A protein surface that mixes exposed nonpolar side chains with charged ones poses a chemical problem: a binder must cover the former without stranding the latter away from water or a partner. The target here, a CBS domain-containing protein from Rhodospirillales, presented such a site, mostly on helices.

Target sequence: MSIGEIIRTKGNEVLTSLPETSVVDIARMMTDRRVGLVVVVSQGGRILGVISERDIVRAVAINQDHIADLKVEDLYTRDVQTCLPTDDARDIMRVMHEGRFRHMPVVMHGNLKGLVSVGDILEYLKEQSELHSDSEVWEELNFL

Starting minibinder of 72 residues: DIMERIESMMKRFEGNPRFRRMLNNIMLLYILFRDYIEEDFPDEEERRRKEEEYNAFFRSLLERLRRRAEAQ

Structure prediction before any mutation:
Amino acid sequence: MSIGEIIRTKGNEVLTSLPETSVVDIARMMTDRRVGLVVVVSQGGRILGVISERDIVRAVAINQDHIADLKVEDLYTRDVQTCLPTDDARDIMRVMHEGRFRHMPVVMHGNLKGLVSVGDILEYLKEQSELHSDSEVWEELNFL
Amino acid sequence: DIMERIESMMKRFEGNPRFRRMLNNIMLLYILFRDYIEEDFPDEEERRRKEEEYNAFFRSLLERLRRRAEAQ
Repeated sequence: MSIGEIIRTKGNEVLTSLPETSVVDIARMMTDRRVGLVVVVSQGGRILGVISERDIVRAVAINQDHIADLKVEDLYTRDVQTCLPTDDARDIMRVMHEGRFRHMPVVMHGNLKGLVSVGDILEYLKEQSELHSDSEVWEELNFL
Repeated sequence: DIMERIESMMKRFEGNPRFRRMLNNIMLLYILFRDYIEEDFPDEEERRRKEEEYNAFFRSLLERLRRRAEAQ
């Protein structure tokens, strides 16, 4: 069960932003599109990091009257763990659990290929288990 | 109720480390599901429907595992 299979099933569309985007605009995008996380990319499409609703909330708490002057580049998380389409989804789920994060950008050759979440993996595993024999379910559960 | 089923099976298969490892994996999945449902489904009606779907899934998964353990 690979990350690539999951992305093909759920879709590989991911919301992105440039570092120059204002925090107000990113907050509006998150609200309008009903997402809690946006991937920050360079103009060439190279992944730079992620920005989340929590980053914005933290920024408001610290910068109260100056939030309108902030940009994505002032807030985003640069040290982001990424995964490959060929990675085993069960391993990635465990990595996200242990690291206490819920989303991981999918990158290949420096290019963003998608975004995967714990929920995406759970939904995929559930769907596959409902379609498979007991033997196949047993193999899916033996990931440790 | 799902956790009670897992705990009961852990006790039943206490002497079988392989099946206990599988039950631990199911328990991890259930914990991740609980976090997922609580975080990603703020609407109570949607959350309840998703909970019902996953509870049925976990019951089926545990029963399928039990049958495999007894067939060994």

All structures and effects on binding were computed, and none was measured.

## Design 1

Changing binder methionine 22 to tyrosine, aspartate 35 to threonine and phenylalanine 57 to glutamine sharply lowered predicted binding relative to the start. Met22 had rested on target Trp138 and Phe57 on target Lys126, while Asp35 had no regular partner. The variant could not be placed reliably, and no single replacement could be blamed.

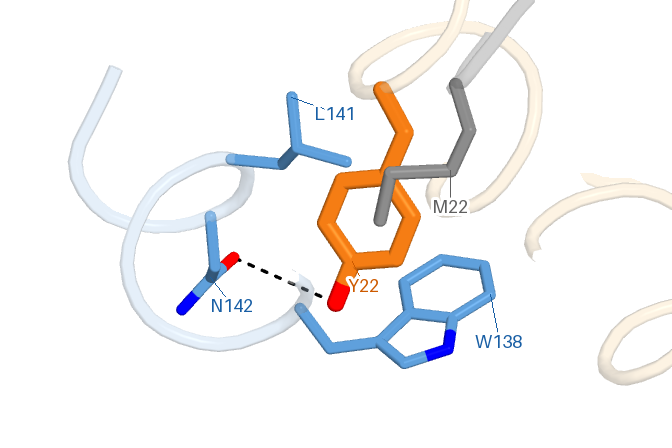
Methionine 22 to tyrosine, with the old side chain gray, the new one orange, and target Trp138, Leu141 and Asn142 blue. The close-ups each come from a single predicted structure, whose polar contacts are dashed; some don't hold up in repeat predictions, and the text doesn't count them.

## Design 2

The starting binder was altered from glutamate 39 to tyrosine, and its modelled grip was about the same. Both side chains lay against target Arg102, suggesting that this contact did not require a negative charge.

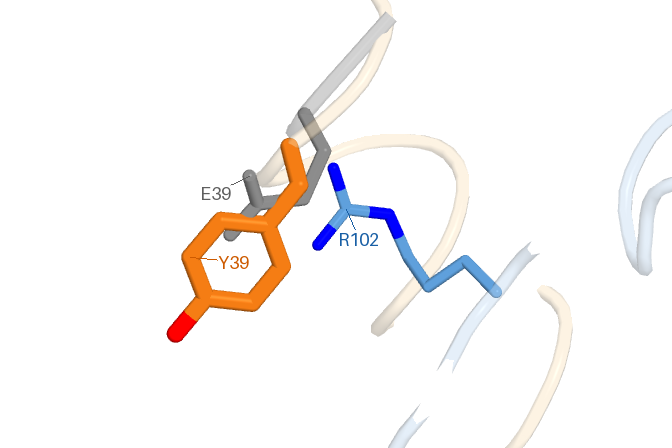
Glutamate 39 to tyrosine, beside target Arg102.

## Design 3

A variant combining asparagine 25 to methionine, isoleucine 26 to leucine and glutamate 53 to tryptophan was expected to bind far more weakly than the start. Met25 lost the hydrogen bond to the backbone of target Leu141, Leu26 grazed target Phe143, and Trp53 leaned on target Lys126. Binder Tyr36 and Tyr54 also lost hydrogen bonds to target Glu123. The individual effects were not separable.

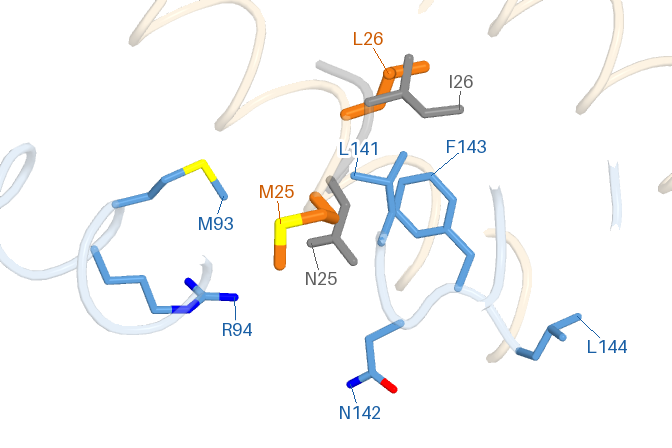
Asparagine 25 to methionine and isoleucine 26 to leucine, near target Leu141, Phe143 and Leu144.

## Design 4

Changing leucine 65 to arginine lowered predicted binding. The side chain left target Trp138 for a salt bridge with target Glu139, and binder Leu61 lost target Leu141. The ion pair probably did not repay the lost nonpolar packing.

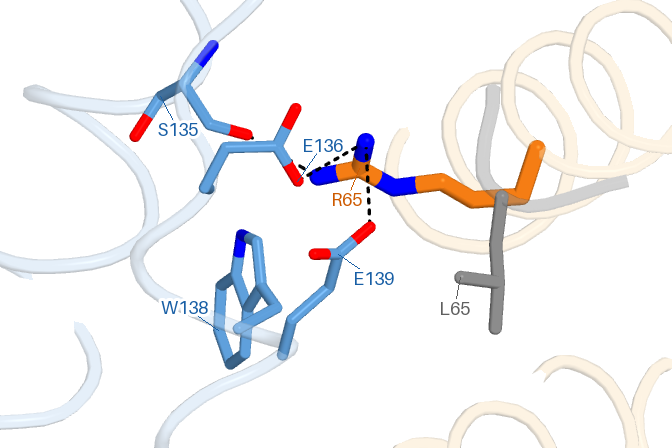
Leucine 65 to arginine, near target Trp138 and Glu139.

## Design 5

The starting binder was altered from tyrosine 36 to tryptophan, which tightened its modelled grip. Trp36 still covered target Gly119, Leu122 and Glu123, but gave up the hydrogen bond to Glu123. Glycine leaves room on a helix surface, which the larger ring may have filled better. This became the best design so far.

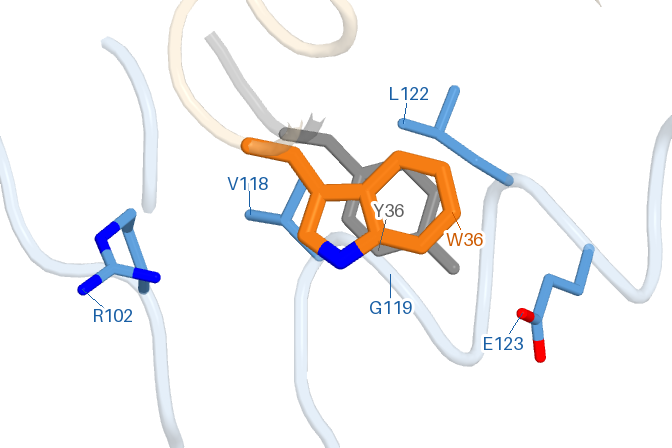
Tyrosine 36 to tryptophan, against target Gly119, Leu122 and Glu123.

## Design 6

With glutamate 39 to lysine and leucine 61 to asparagine, the binder was expected to bind more weakly than the best design so far. Salt bridges to target Arg54 and Arg102 gave way to a like charge near Arg102. Asn61 left target Leu141 and hydrogen-bonded to target Ser129, and the binder shifted. Repulsion or lost packing could each have contributed.

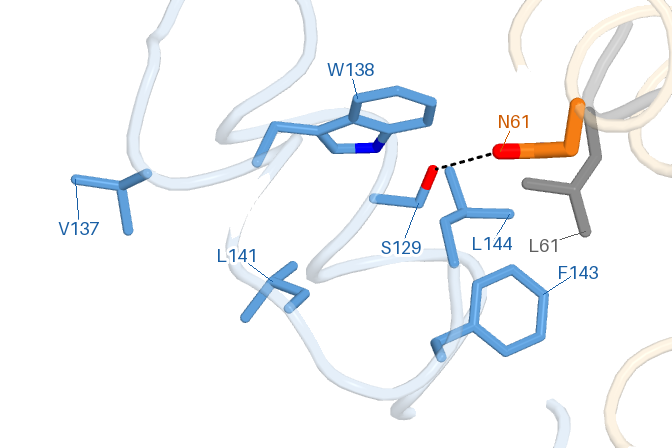
Leucine 61 to asparagine, near target Ser129, Trp138 and Leu141.

## Design 7

Changing tyrosine 54 to phenylalanine left predicted binding about level. The ring extended its contacts from target Lys126 to Leu122 and Glu123, while binder Leu32 lost target Val118. The hydroxyl appeared dispensable, but the replacement was not kept.

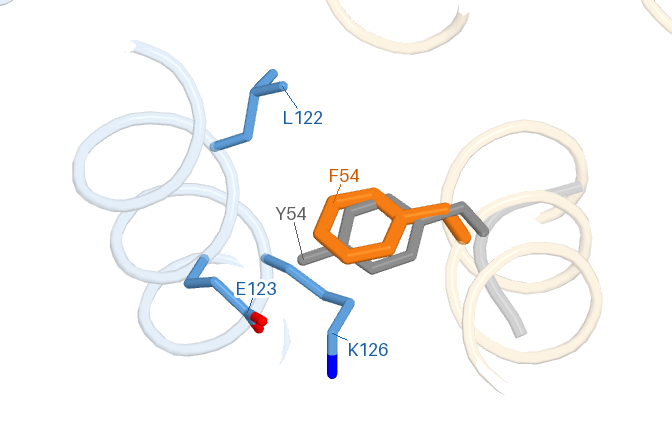
Tyrosine 54 to phenylalanine, beside target Leu122, Glu123 and Lys126.

## Design 8

The binder was altered from leucine 32 to methionine, with little effect on its computed grip. Both touched target Met93, His97 and Val118, a patch that seemed to accept either medium-sized nonpolar side chain.

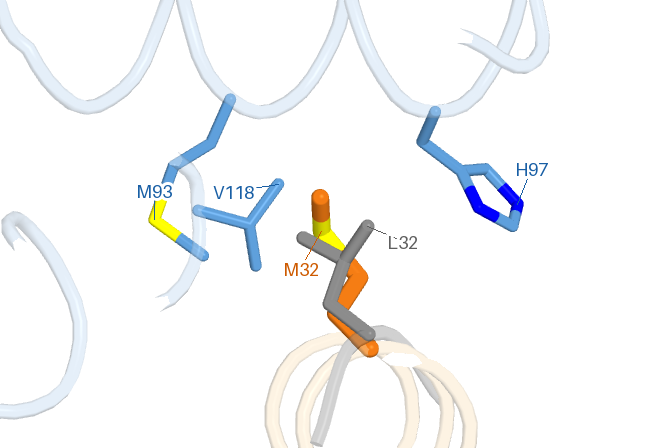
Leucine 32 to methionine, against target Met93, His97 and Val118.

## Design 9

A variant with asparagine 25 to phenylalanine and lysine 50 to tyrosine was expected to bind about as tightly as the best design so far. Phe25 traded hydrogen bonds to the target backbone for packing against target Arg90 and Leu141. Lys50 had only brushed target Glu123, and Tyr50 found no lasting partner.

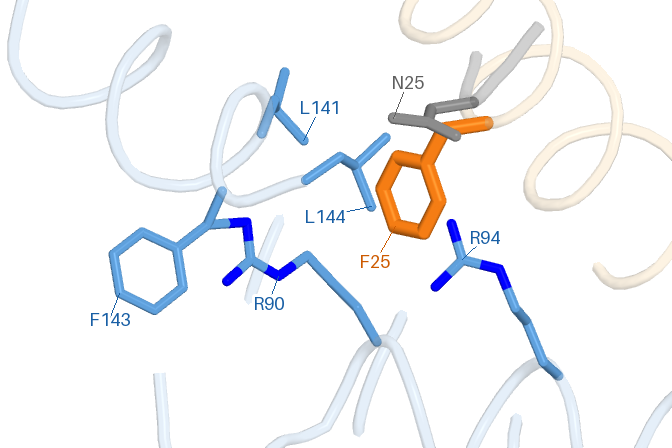
Asparagine 25 to phenylalanine, near target Arg90, Leu141 and Phe143.

## Design 10

Changing arginine 21 to leucine and leucine 32 to methionine left predicted binding essentially unchanged. Leu21 settled against target Leu144, which arginine had grazed, and Met32 kept the leucine's partners. Losses elsewhere, including binder Phe19 against target Trp138, may have offset the added packing.

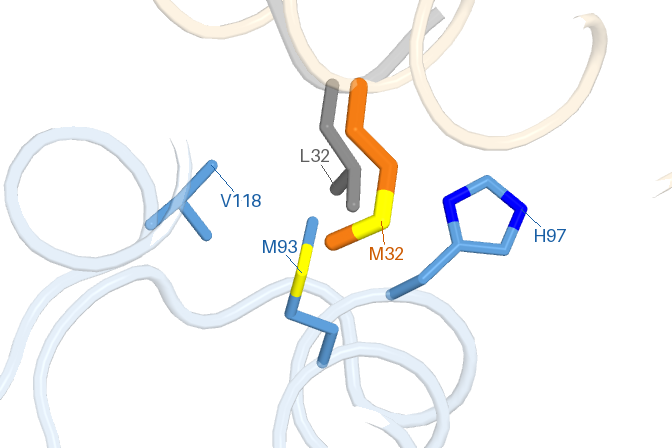
Leucine 32 to methionine, beside target Met93, His97 and Val118.

## Design 11

The binder was altered from glutamate 53 to tryptophan, which greatly loosened its modelled grip. Trp53 still lay against target Lys126 but could not reproduce the glutamate's salt bridge to it. A bulky, neutral ring seemed ill-suited here, consistent with design 3.

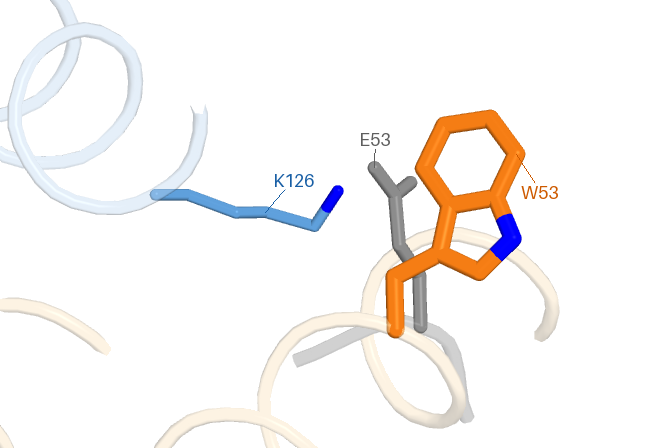
Glutamate 53 to tryptophan, beside target Lys126.

## Design 12

The combination of asparagine 25 to aspartate, glutamate 39 to glutamine and lysine 50 to aspartate was expected to bind far more weakly. Asp25 exchanged its hydrogen bonds to the target backbone for salt bridges with target Arg90 and Arg94. Gln39 hydrogen-bonded to target Arg102 but lost the glutamate's salt bridges, and Asp50 had no stable contact. The cause was not isolated.

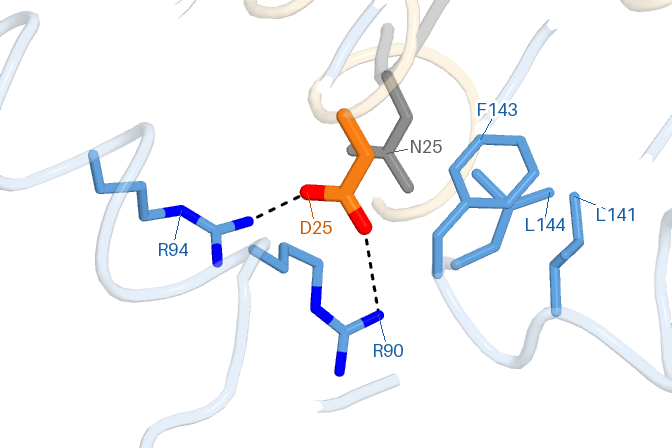
Asparagine 25 to aspartate, near target Arg90 and Arg94.

## Design 13

Changing phenylalanine 13 to tyrosine, leucine 28 to methionine and tyrosine 54 to phenylalanine raised predicted binding. Tyr13 stayed outside the interface, Met28 kept target His97 and also reached Arg94, and Phe54 spread over target Leu122, Glu123 and Lys126. Since Phe54 alone had been neutral, the longer methionine or a joint effect may have been responsible. All three joined Trp36 in the best design so far.

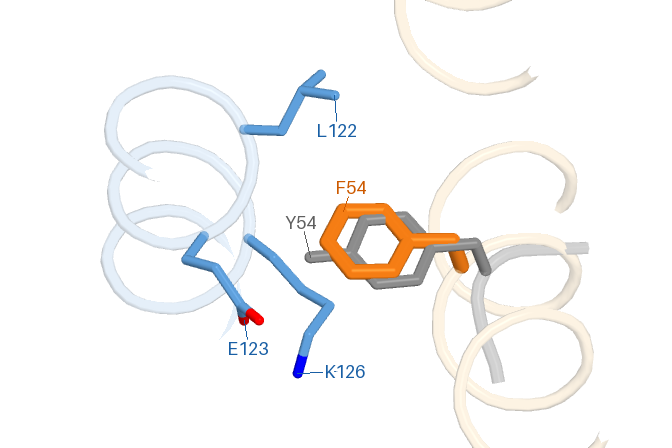
Tyrosine 54 to phenylalanine, against target Leu122, Glu123 and Lys126.

## Design 14

The binder was altered from arginine 18 to glutamine, and its computed grip hardly changed. Arginine had no consistent partner and glutamine only skimmed target Asn142, as would suit a peripheral position.

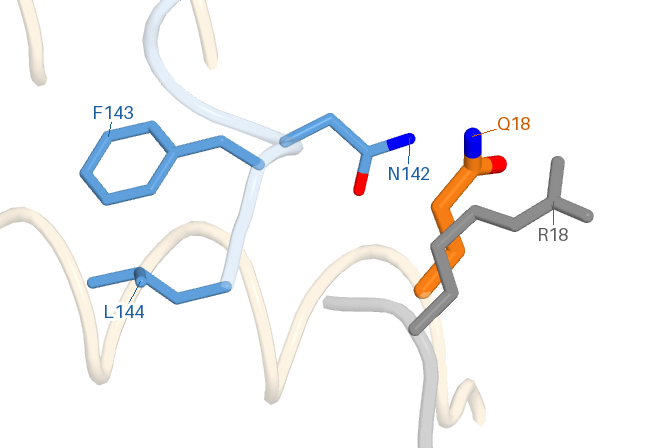
Arginine 18 to glutamine, near target Asn142, Phe143 and Leu144.

## Design 15

A variant with glutamate 39 to asparagine and phenylalanine 57 to valine was expected to bind more weakly. Asn39 lost the salt bridges to target Arg54 and Arg102, although binder Asp40 paired with Arg102 instead. Phe57 had spanned target Leu125, Lys126 and Ser129, whereas valine reached only Lys126. Either loss could have mattered.

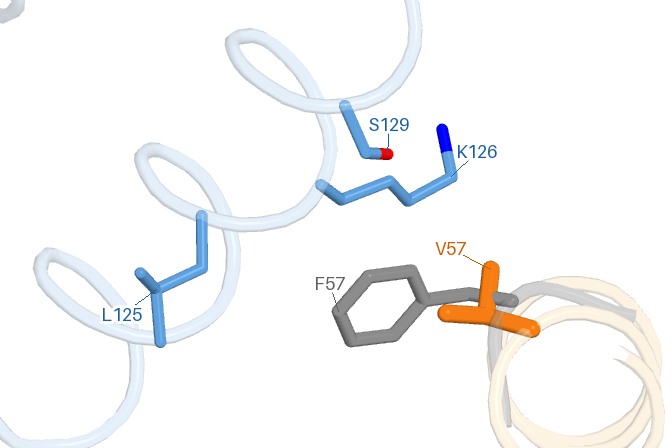
Phenylalanine 57 to valine, near target Leu125, Lys126 and Ser129.

## Design 16

Changing asparagine 25 to phenylalanine and isoleucine 37 to leucine raised predicted binding, and both were kept. In place of hydrogen bonds to target Arg94 and Leu141, Phe25 nestled among target Arg90, Arg94, Leu141 and Leu144. Position 37 stayed off the interface. The ring packed more broadly than in the neutral design 9, which may explain the gain, although an indirect effect of Leu37 was not excluded.

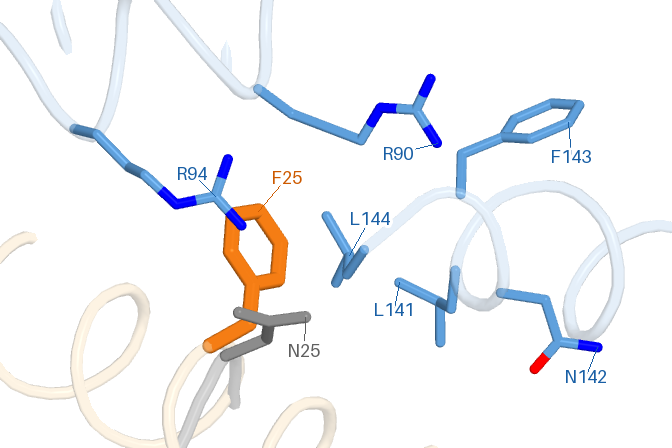
Asparagine 25 to phenylalanine, among target Arg90, Arg94, Leu141 and Leu144.

## Design 17

The binder was altered by methionine 22 to glutamine, leucine 32 to phenylalanine and arginine 64 to tyrosine, which loosened its modelled grip. Gln22 still touched target Trp138, and Phe32 kept the leucine's partners. Tyr64 forfeited a salt bridge to target Asp134 and a hydrogen bond to the backbone of target Ser129, a plausible but unconfirmed cause.

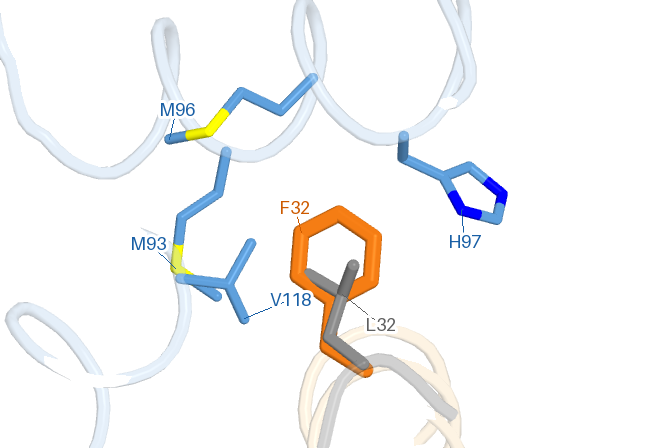
Leucine 32 to phenylalanine, near target Met93, His97 and Val118.

## Design 18

With phenylalanine 57 to valine alone, binding was expected to be weaker than in the best design so far. Valine again missed target Leu125 and Ser129, and binder Arg64 lost its hydrogen bond to the latter's backbone. The short, branched side chain apparently lacked the ring's reach.

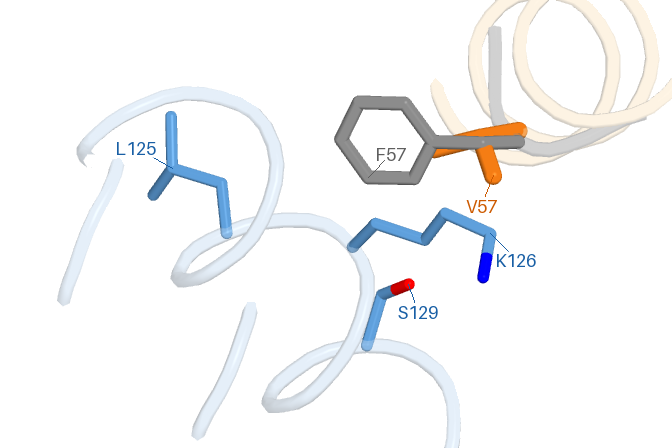
Phenylalanine 57 to valine, beside target Leu125, Lys126 and Ser129.

## Final design and site preferences

Design 16 was the best overall, with a confidently modelled interface and far better predicted binding than the start. It carried the new residues Tyr13, Phe25, Met28, Trp36, Leu37 and Phe54.

Final sequence: DIMERIESMMKRYEGNPRFRRMLNFIMMLYILFRDWLEEDFPDEEERRRKEEEFNAFFRSLLERLRRRAEAQ

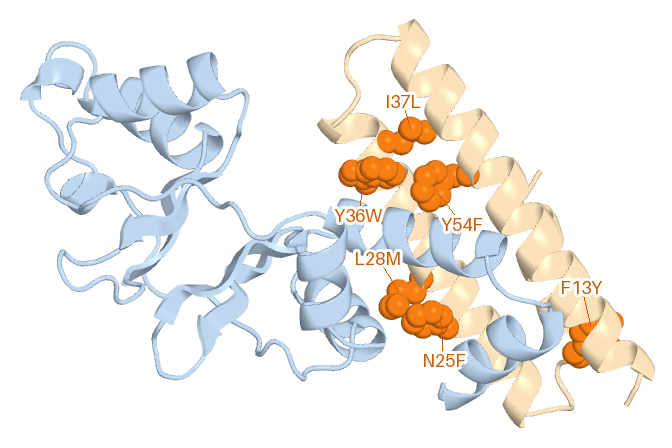
The final complex, with the target pale blue, the binder pale orange and the replaced side chains as orange spheres.

The predictions favored a broad nonpolar face on the binder's second and third helices. The clearest evidence was for tryptophan at 36, over target Gly119 and Leu122, and phenylalanine at 57, across target Leu125, Lys126 and Ser129. Phe25, Met28 and Phe54 were favored only in combinations. Position 32 accepted leucine or methionine, while binder Met22, Leu61 and Leu65 covered the patch around target Trp138 and Leu141.

Around this face, the predictions favored keeping binder Glu53 near target Lys126 and, less certainly, binder Arg64 against target Asp134. They disfavored tryptophan at 53, valine at 57 and arginine at 65 and, on evidence from combined replacements only, lysine at 39 beside target Arg102 and a polar side chain at 61.